Mutating a nanobody against a LytTR family regulator

How does a binder cover a surface where greasy methionines lie among lysines and an aspartate? It has to shield the nonpolar side chains from water while leaving the charged groups either solvated or paired. That is the problem at this site, made of strands and loops, on a LytTR family transcriptional regulator from an unclassified Sphingobacterium. All structures and binding outcomes here are computed predictions, not experimental measurements.

Target sequence: MILSQANDCHLALVDIPNGNQPLKLLPSDFIFAKSMDNYCMIYFRKDGMVKKQMVRITLSRLSELLNTRSIHRCHRSFLVNFEKILVKEGNAQGFLLRFADTEDCAVISRSALESVRPYLSD

Starting nanobody (VHH): QVQLVESGGGLVQPGGSLRLSCAASGFTLRYRGLYWVRQAPGKGPEWLSHMSASGGTIKYTDSVKGRFTISRDNAKNTLYLQMNSLKPDDTAVYYCVAPANFFTGTYYWGQGTQVTVSS

A model of the two together, with the target as the first chain:
């Protein structure tokens, strides 16, 4: 029987490991994450506000856990929910990405542009 | 050889204050976005404060706003965290964290300094 995960995949809370206090969030609340060595700083919406939390996880593992079509690696140090991009600004290094309700930014590298272009929709 | 060394931790009573220092050697803190991060026993890491590379933007996590103040002395190549109104929940190892490069996920971490808040 293959029913439970298929029935709830887009509404299911994801448990992101964080010691004995996992970060629980819907993939639709995920905004972006940046790498900090063996940790990620994860930006997400909670109670209408943008919060951030450090978690001992790789961006690759985080992407696997979120398992969502709009969420992609677009730089060696960033994982981004492309549905949350408010503004993108081109520069010599690629695109600087801005999001609602936070001043912290992400980047699409030039080398990643071809792989993520379909998700930019424009 | 690149090094960050935290100091100023210790045992303090609830309501007390401590000032942590983080001295950098082998590289400059100037022009780097800098963090204070703590980790309590059995818990994941918690970022506390971030100062932008220019020093023009300073942010704090909600649990420390109004009690903690980050500052930097570029001439001494040292980062500081003033901690006031300390609570038992502030008990942790405190780390300063600096990016090795703006665009990579590589960071320098200090060894940590223990802060224990207990009556």
């Amino acid at each position: 029987m293959i029913l439970s995960q298929a029935n709830d995949c887009h509404l299911a809370l994801v448990d992101i490991p964080n010691g004995n206090q996992p970060l629980k969030l819907l993939p639709s609340d995920f905004i972006f994450a940046k790498s900090m060595d063996n940790y990620c700083m994860i930006y997400f919406r909670k109670d209408g506000m943008v919060k951030k939390q450090m978690v001992r996880i790789t961006l690759s593992r985080l992407s696997e856990l979120l398992n969502t079509r709009s969420i992609h690696r677009c730089h060696r140090s960033f994982l981004v929910n492309f549905e949350k991009i408010l503004v993108k600004e081109g520069n010599a290094q690629g695109f600087l990405l801005r999001f609602a309700d936070t001043e912290d930014c992400a980047v699409i590298s030039r080398s990643a542009l071809e792989s993520v272009r379909p998700y930019l929709s424009d | 050889q690149v090094q960050l060394v935290e100091s100023g931790g210790g045992l303090v009573q609830p309501g007390g204050s401590l000032r942590l220092s983080c001295a950098a050697s082998g590289f400059t803190l100037r022009y780097r976005g800098l963090y204070w991060v703590r980790q309590a026993p059995g818990k994941g890491p918690e970022w506390l404060s971030h100062m932008s590379a220019s020093g023009g933007t300073i942010k704090y996590t909600d649990s420390v706003k109004g009690r903690f103040t980050i500052s930097r002395d570029n001439a001494k190549n040292t980062l500081y965290l003033q901690m006031n109104s300390l609570k038992p929940d502030d008990t942790a190892v405190y780390y300063c964290v600096a990016p090795a490069n703006f665009f990579t996920g590589t960071y320098y971490w200090g060894q940590g300094t223990q802060v224990t808040v207990s009556s």

Numbering runs sequentially along each chain and follows no antibody scheme. At the start, the binder's framework residues Val37, Pro45, Trp47 and Trp109 gather around target Met54, while CDR1 and CDR3 both reach target Met36. This design is the current lead until a better one replaces it, and each new design is made from the current lead and compared with it.

Is it true that Tyr35Glu with Thr57His binds more poorly than the starting design? Yes, binding is predicted to be weaker, and both mutations are dropped. Tyr35 in CDR1 hydrogen-bonds to target Lys34 and rests against Met36 and Met41, whereas Thr57 in CDR2 only grazes target Glu103. The variant cannot be placed reliably, so its contacts are unknown. Losing the ring is a plausible cause, but this design does not separate the two mutations.

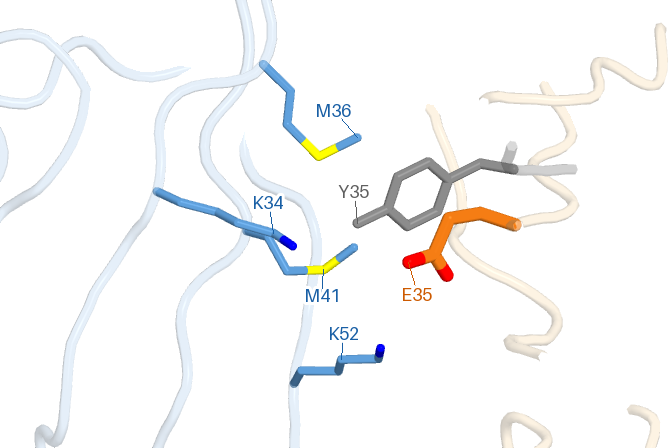
Tyr35Glu is shown with the old side chain in gray, the new one in orange, and target Lys34, Met36, Met41 and Lys52 in blue. Throughout, dashed lines are the polar contacts of just the one model drawn; the text follows the consensus of the predictions, so the two can differ.

What do Phe103Leu and Gly105Thr do to affinity? They reduce predicted affinity, so the current lead stays. In CDR3, Phe103 brushes target His75 and Ser77, while the backbone of Gly105 hydrogen-bonds to target Ser77 and to the backbone of Asp37. No dependable arrangement emerges for the variant. A branched threonine may disturb that close approach, though the leucine could also contribute.

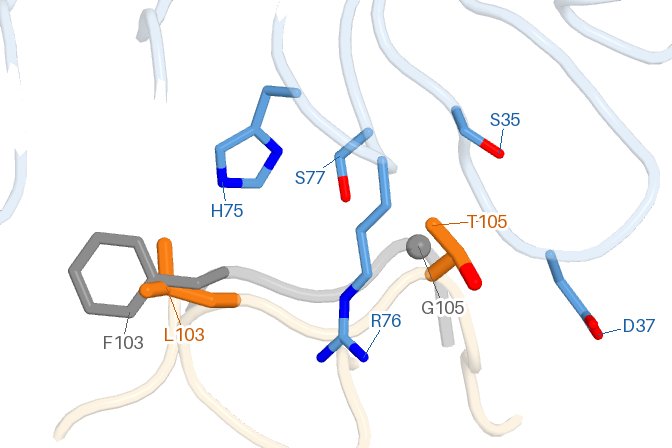
Gly105Thr and Phe103Leu appear with target Ser35, Asp37, His75, Arg76 and Ser77.

Would Lys59Gly with Gly105Asp hurt binding? Yes, the pair is predicted to hurt and is set aside. Lys59 in CDR2 has no lasting contact with the target, while Gly105 lies against target Asp37. The new geometry is uncertain, but an aspartate there might be repelled by that like charge. A glycine at binder position 59 might also loosen the fold.

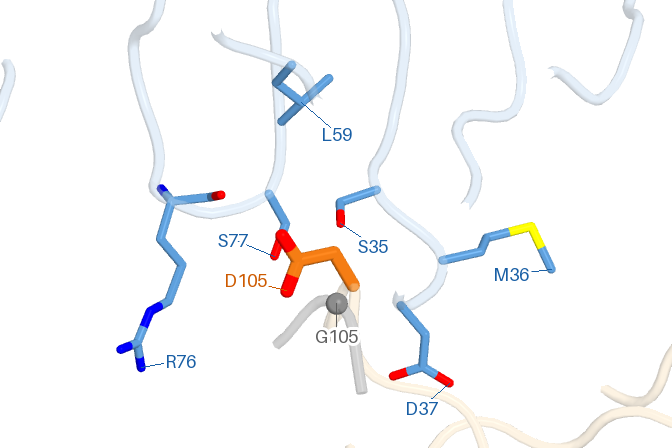
Gly105Asp is overlaid on the earlier pose near target Ser35, Asp37, Arg76 and Ser77.

Are Thr106Asn and Tyr107Leu together expected to enhance or reduce affinity? They are expected to reduce it, and neither is kept. In CDR3, Thr106 just reaches target Asp37, while Tyr107 lies against target Met36 and bonds to Asp37 through its backbone. The variant's placement is unresolved. Aromatic rings pair well with methionine's polarizable sulfur, so leucine may be a poor substitute, although its effect is not isolated.

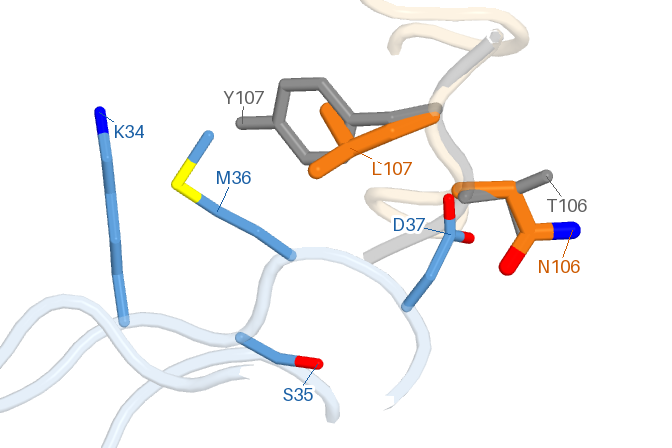
Tyr107Leu and Thr106Asn are overlaid on the earlier pose beside target Lys34, Ser35, Met36 and Asp37.

Is a colleague right to think that Phe103Tyr weakens binding? No, it is predicted to bind more strongly, and this design becomes the current lead. Where phenylalanine only skims target His75 and Ser77, tyrosine settles against target Gln93 and Val107 and makes a backbone hydrogen bond to His75. The gain probably reflects a better seated ring, whose hydroxyl may suit these partly polar surroundings.

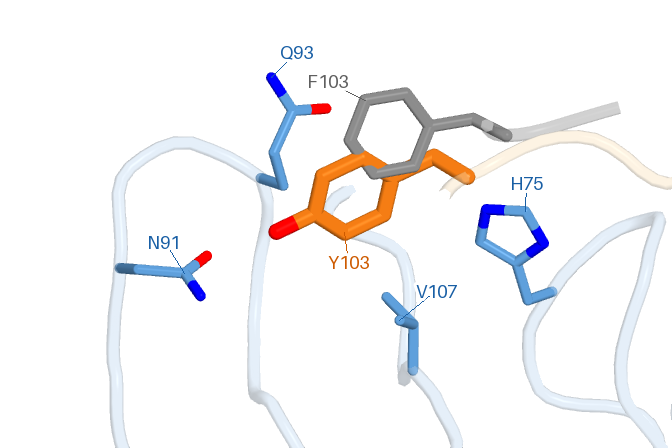
Phe103Tyr is shown among target His75, Asn91, Gln93 and Val107.

How does affinity respond to Phe102Ile with Tyr103Asp? It falls sharply in the prediction, so the current lead stands. In CDR3, Phe102 leans on target Leu96, and Tyr103 covers target Gln93 and Val107. With both rings gone, no trustworthy complex emerges. A short, charged aspartate seems ill suited to this largely nonpolar patch, but either mutation could drive the loss.

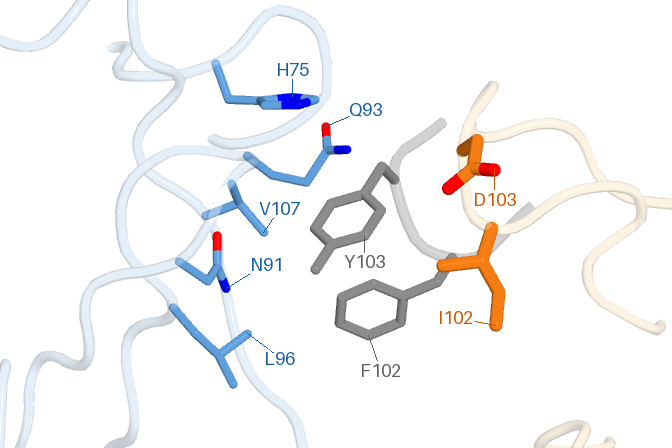
Tyr103Asp and Phe102Ile are overlaid on the earlier pose near target His75, Gln93, Leu96 and Val107.

Would Tyr35Glu on its own hurt binding? Yes, it is predicted to hurt a great deal and is discarded. Glutamate could in principle pair with target Lys34, the tyrosine's hydrogen-bond partner, but it offers little cover for Met36 and Met41. The variant has no clear position on the target. The result suggests that a complementary charge cannot replace this tyrosine.

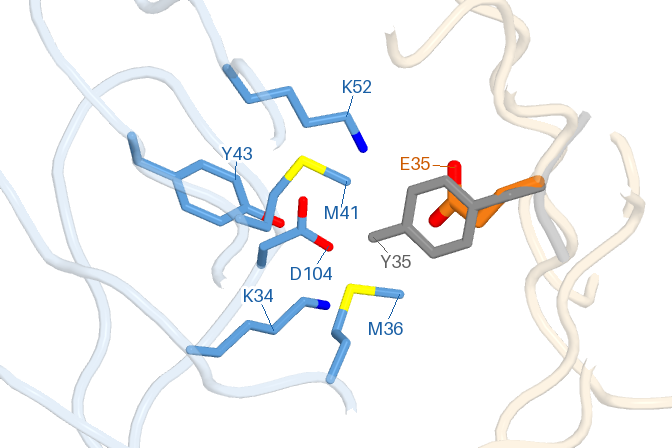
Tyr35Glu appears with target Lys34, Met36, Met41, Tyr43, Lys52 and Asp104.

Is Tyr107Lys expected to be affinity-enhancing or affinity-reducing? It is expected to be strongly reducing, and Tyr107 stays. Lysine has the backbone atoms needed to bond to target Asp37, although the model cannot say where it ends up. The likely costs are the loss of a ring against target Met36 and a new positive charge near Lys34.

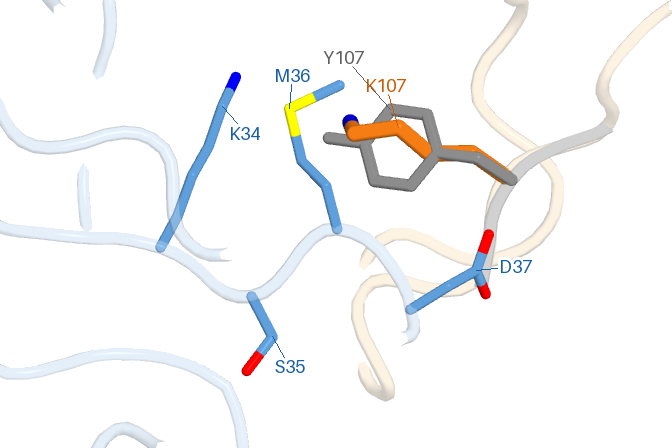
Tyr107Lys is overlaid on the earlier pose beside target Lys34, Ser35, Met36 and Asp37.

Is it true that Tyr35Leu with Tyr107Asn binds more poorly than the current lead? Yes, predicted binding is far weaker, and the pair is dropped. Both tyrosines contact target Met36, and without them the binder finds no convincing fit. Smaller side chains probably leave that methionine poorly covered, though each mutation's share is unknown.

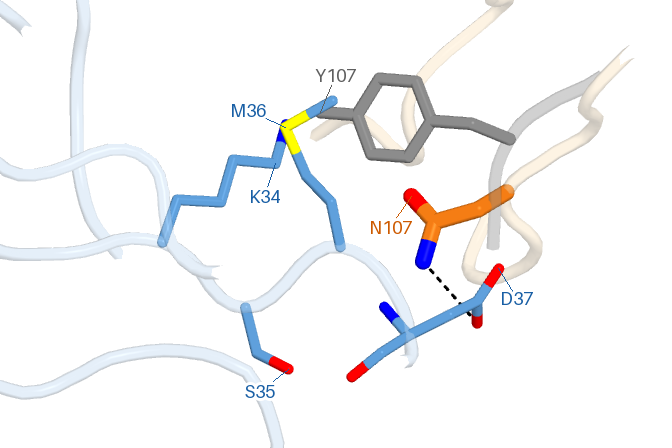
Tyr107Asn is shown with target Lys34, Ser35, Met36 and Asp37.

What do Thr104Gln and Gly105Asn do to affinity? They leave it about the same in the prediction, so the current lead is retained. Binder position 104 stays in glancing contact with target Arg76 and Ser77 and now brushes His75 too. Asn105 gives up glycine's backbone bonds, but hydrogen-bonds to the backbone of target Ser35 and rests on Ser77 and Phe78.

Other binder residues adjust. Phe102 reaches target Val107, Tyr103 bonds to target Asn91, Tyr107 trades its bond to target Asp37 for one to Lys34, and Trp109 leaves target Tyr39. Gains and losses appear to cancel, so position 105 can accept a side chain, at least in this pairing.

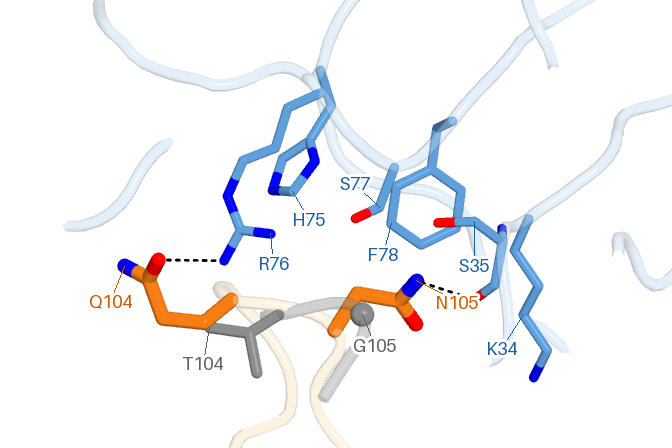
Gly105Asn and Thr104Gln appear near target Ser35, His75, Arg76, Ser77 and Phe78, with the old binder laid onto the new pose.

Would Leu34Thr with Gly56Asn hurt binding? No, the pair is predicted to help, and both join Tyr103 in the current lead. Neither position 34 in CDR1 nor position 56 in CDR2 keeps up any contact with the target, before or after. Their contacts do not explain the gain, and neither mutation can be credited alone.

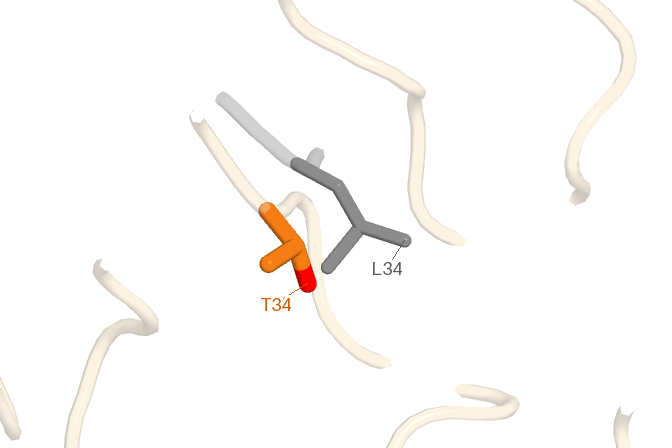
Leu34Thr is shown with no target residue close enough to draw.

Should Thr106Ser with Tyr107Ser enhance or reduce affinity? The pair is expected to reduce it greatly and is not kept. Thr106 has only a light touch on target Asp37, while Tyr107 covers target Met36. The serines' contacts cannot be assigned. Given the result for Tyr107Lys alone, the missing ring is the likelier cause.

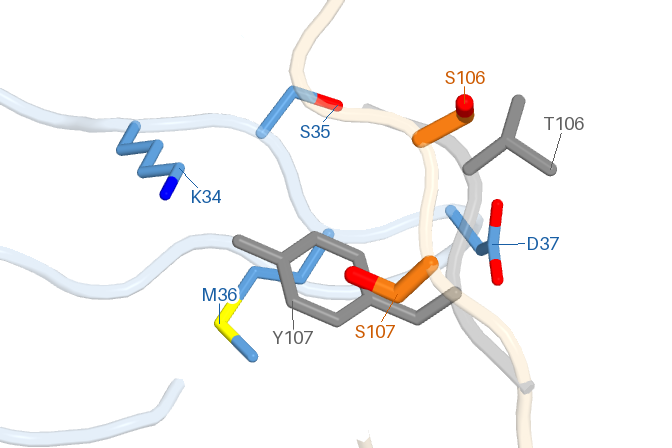
Tyr107Ser and Thr106Ser appear beside target Lys34, Ser35, Met36 and Asp37.

Is a colleague right that Gly105Pro weakens binding? Yes, modelled binding is much weaker, and glycine stays. Proline has no backbone NH to donate and restricts how the chain can bend. No reliable structure shows the consequence, but proline probably disrupts the backbone bonds to target Asp37 and Ser77 without offering the polar alternative that asparagine does.

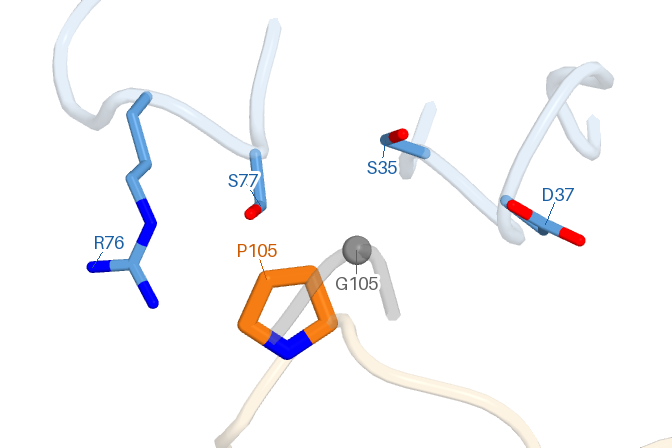
Gly105Pro is shown with target Ser35, Asp37, Arg76 and Ser77.

What happens to affinity with Tyr35Ile and Tyr103Lys? It is predicted to drop steeply, leaving the current lead in place. In that lead's model, Tyr35 sits against target Met36 and Met41, and Tyr103 against target Leu96 and Val107. How the variant would sit is unclear. Isoleucine lacks a flat face and lysine brings charge to a nonpolar patch, so both may contribute.

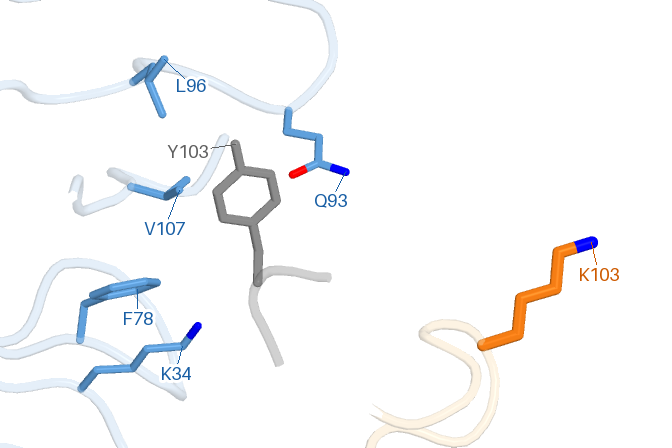
Tyr103Lys is overlaid on the earlier pose near target Lys34, Phe78, Gln93, Leu96 and Val107.

Would Thr28Ala with Pro99Leu hurt binding? No, they are expected to help, and both enter the current lead. Neither position 28 in CDR1 nor position 99 in CDR3 engages the target steadily in either design, but binder Phe102 gains contact with target Val107. Replacing proline may let CDR3 settle differently, although the alanine's part cannot be separated out.

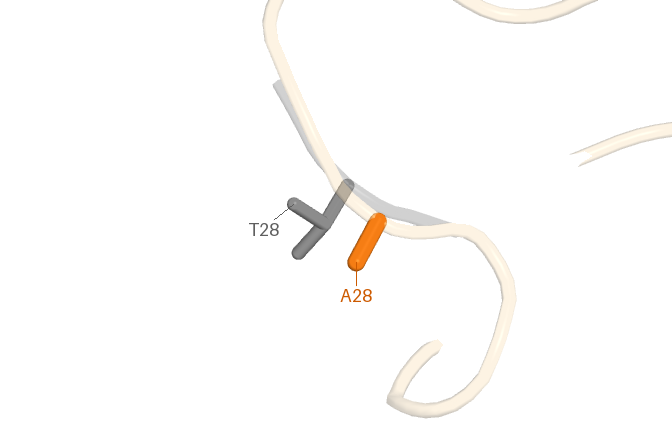
Thr28Ala is shown with no target residue near enough to appear.

Is Tyr35Phe expected to enhance or reduce affinity? It is expected to reduce it greatly, so tyrosine is retained. Phenylalanine keeps the ring that meets target Met36 and Met41 and lacks only the hydroxyl, yet the variant cannot be positioned with confidence. This suggests that the hydrogen bond to target Lys34 matters, even though it does not appear in every lead's model.

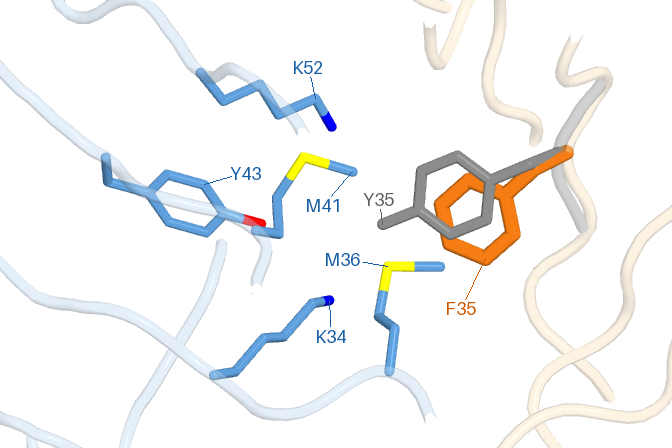
Tyr35Phe is overlaid on the earlier pose among target Lys34, Met36, Met41, Tyr43 and Lys52.

The best design overall carries Thr28Ala, Leu34Thr, Gly56Asn, Pro99Leu and Phe103Tyr. It is predicted to bind far better than the start, with moderate confidence in the modelled interface.

Final sequence: QVQLVESGGGLVQPGGSLRLSCAASGFALRYRGTYWVRQAPGKGPEWLSHMSASGNTIKYTDSVKGRFTISRDNAKNTLYLQMNSLKPDDTAVYYCVALANFYTGTYYWGQGTQVTVSS

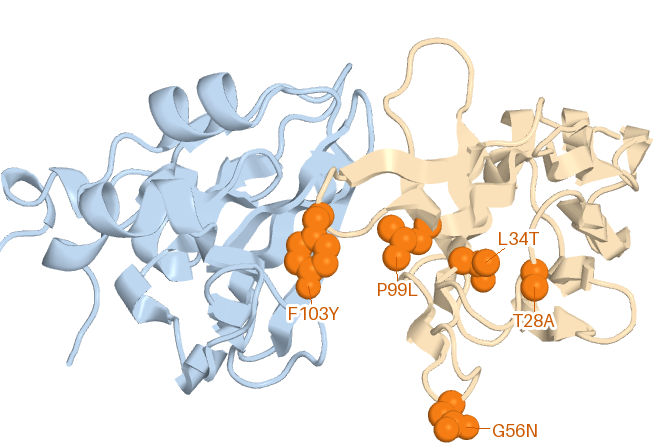
The whole final complex shows the target in pale blue, the binder in pale orange, and side chains that differ from the start as orange spheres.

The predictions favor a binder that covers this target's methionines with aromatic rings and also bonds to their polar neighbors. That means tyrosine at binder position 35, hydroxyl included, for target Lys34, Met36 and Met41, and tyrosine at 107 for target Met36. The framework supplies nonpolar Val37, Pro45, Trp47 and Trp109 around target Met54, and Asp62 forms a salt bridge with target Lys51, though no mutation tests these residues.

In CDR3, the predictions favor Phe102 against target Phe78, Leu96 and Val107, and tyrosine over phenylalanine at 103. Glycine at 105 lets the backbone bond to target Asp37 and Ser77, while asparagine paired with Gln104 does comparably. Positions without direct contact can also help, as the Thr34 and Asn56 pair and the Ala28 and Leu99 pair suggest. The predictions argue against removing the interface rings, replacing them with charges, or putting proline at 105, and less certainly against threonine or aspartate there.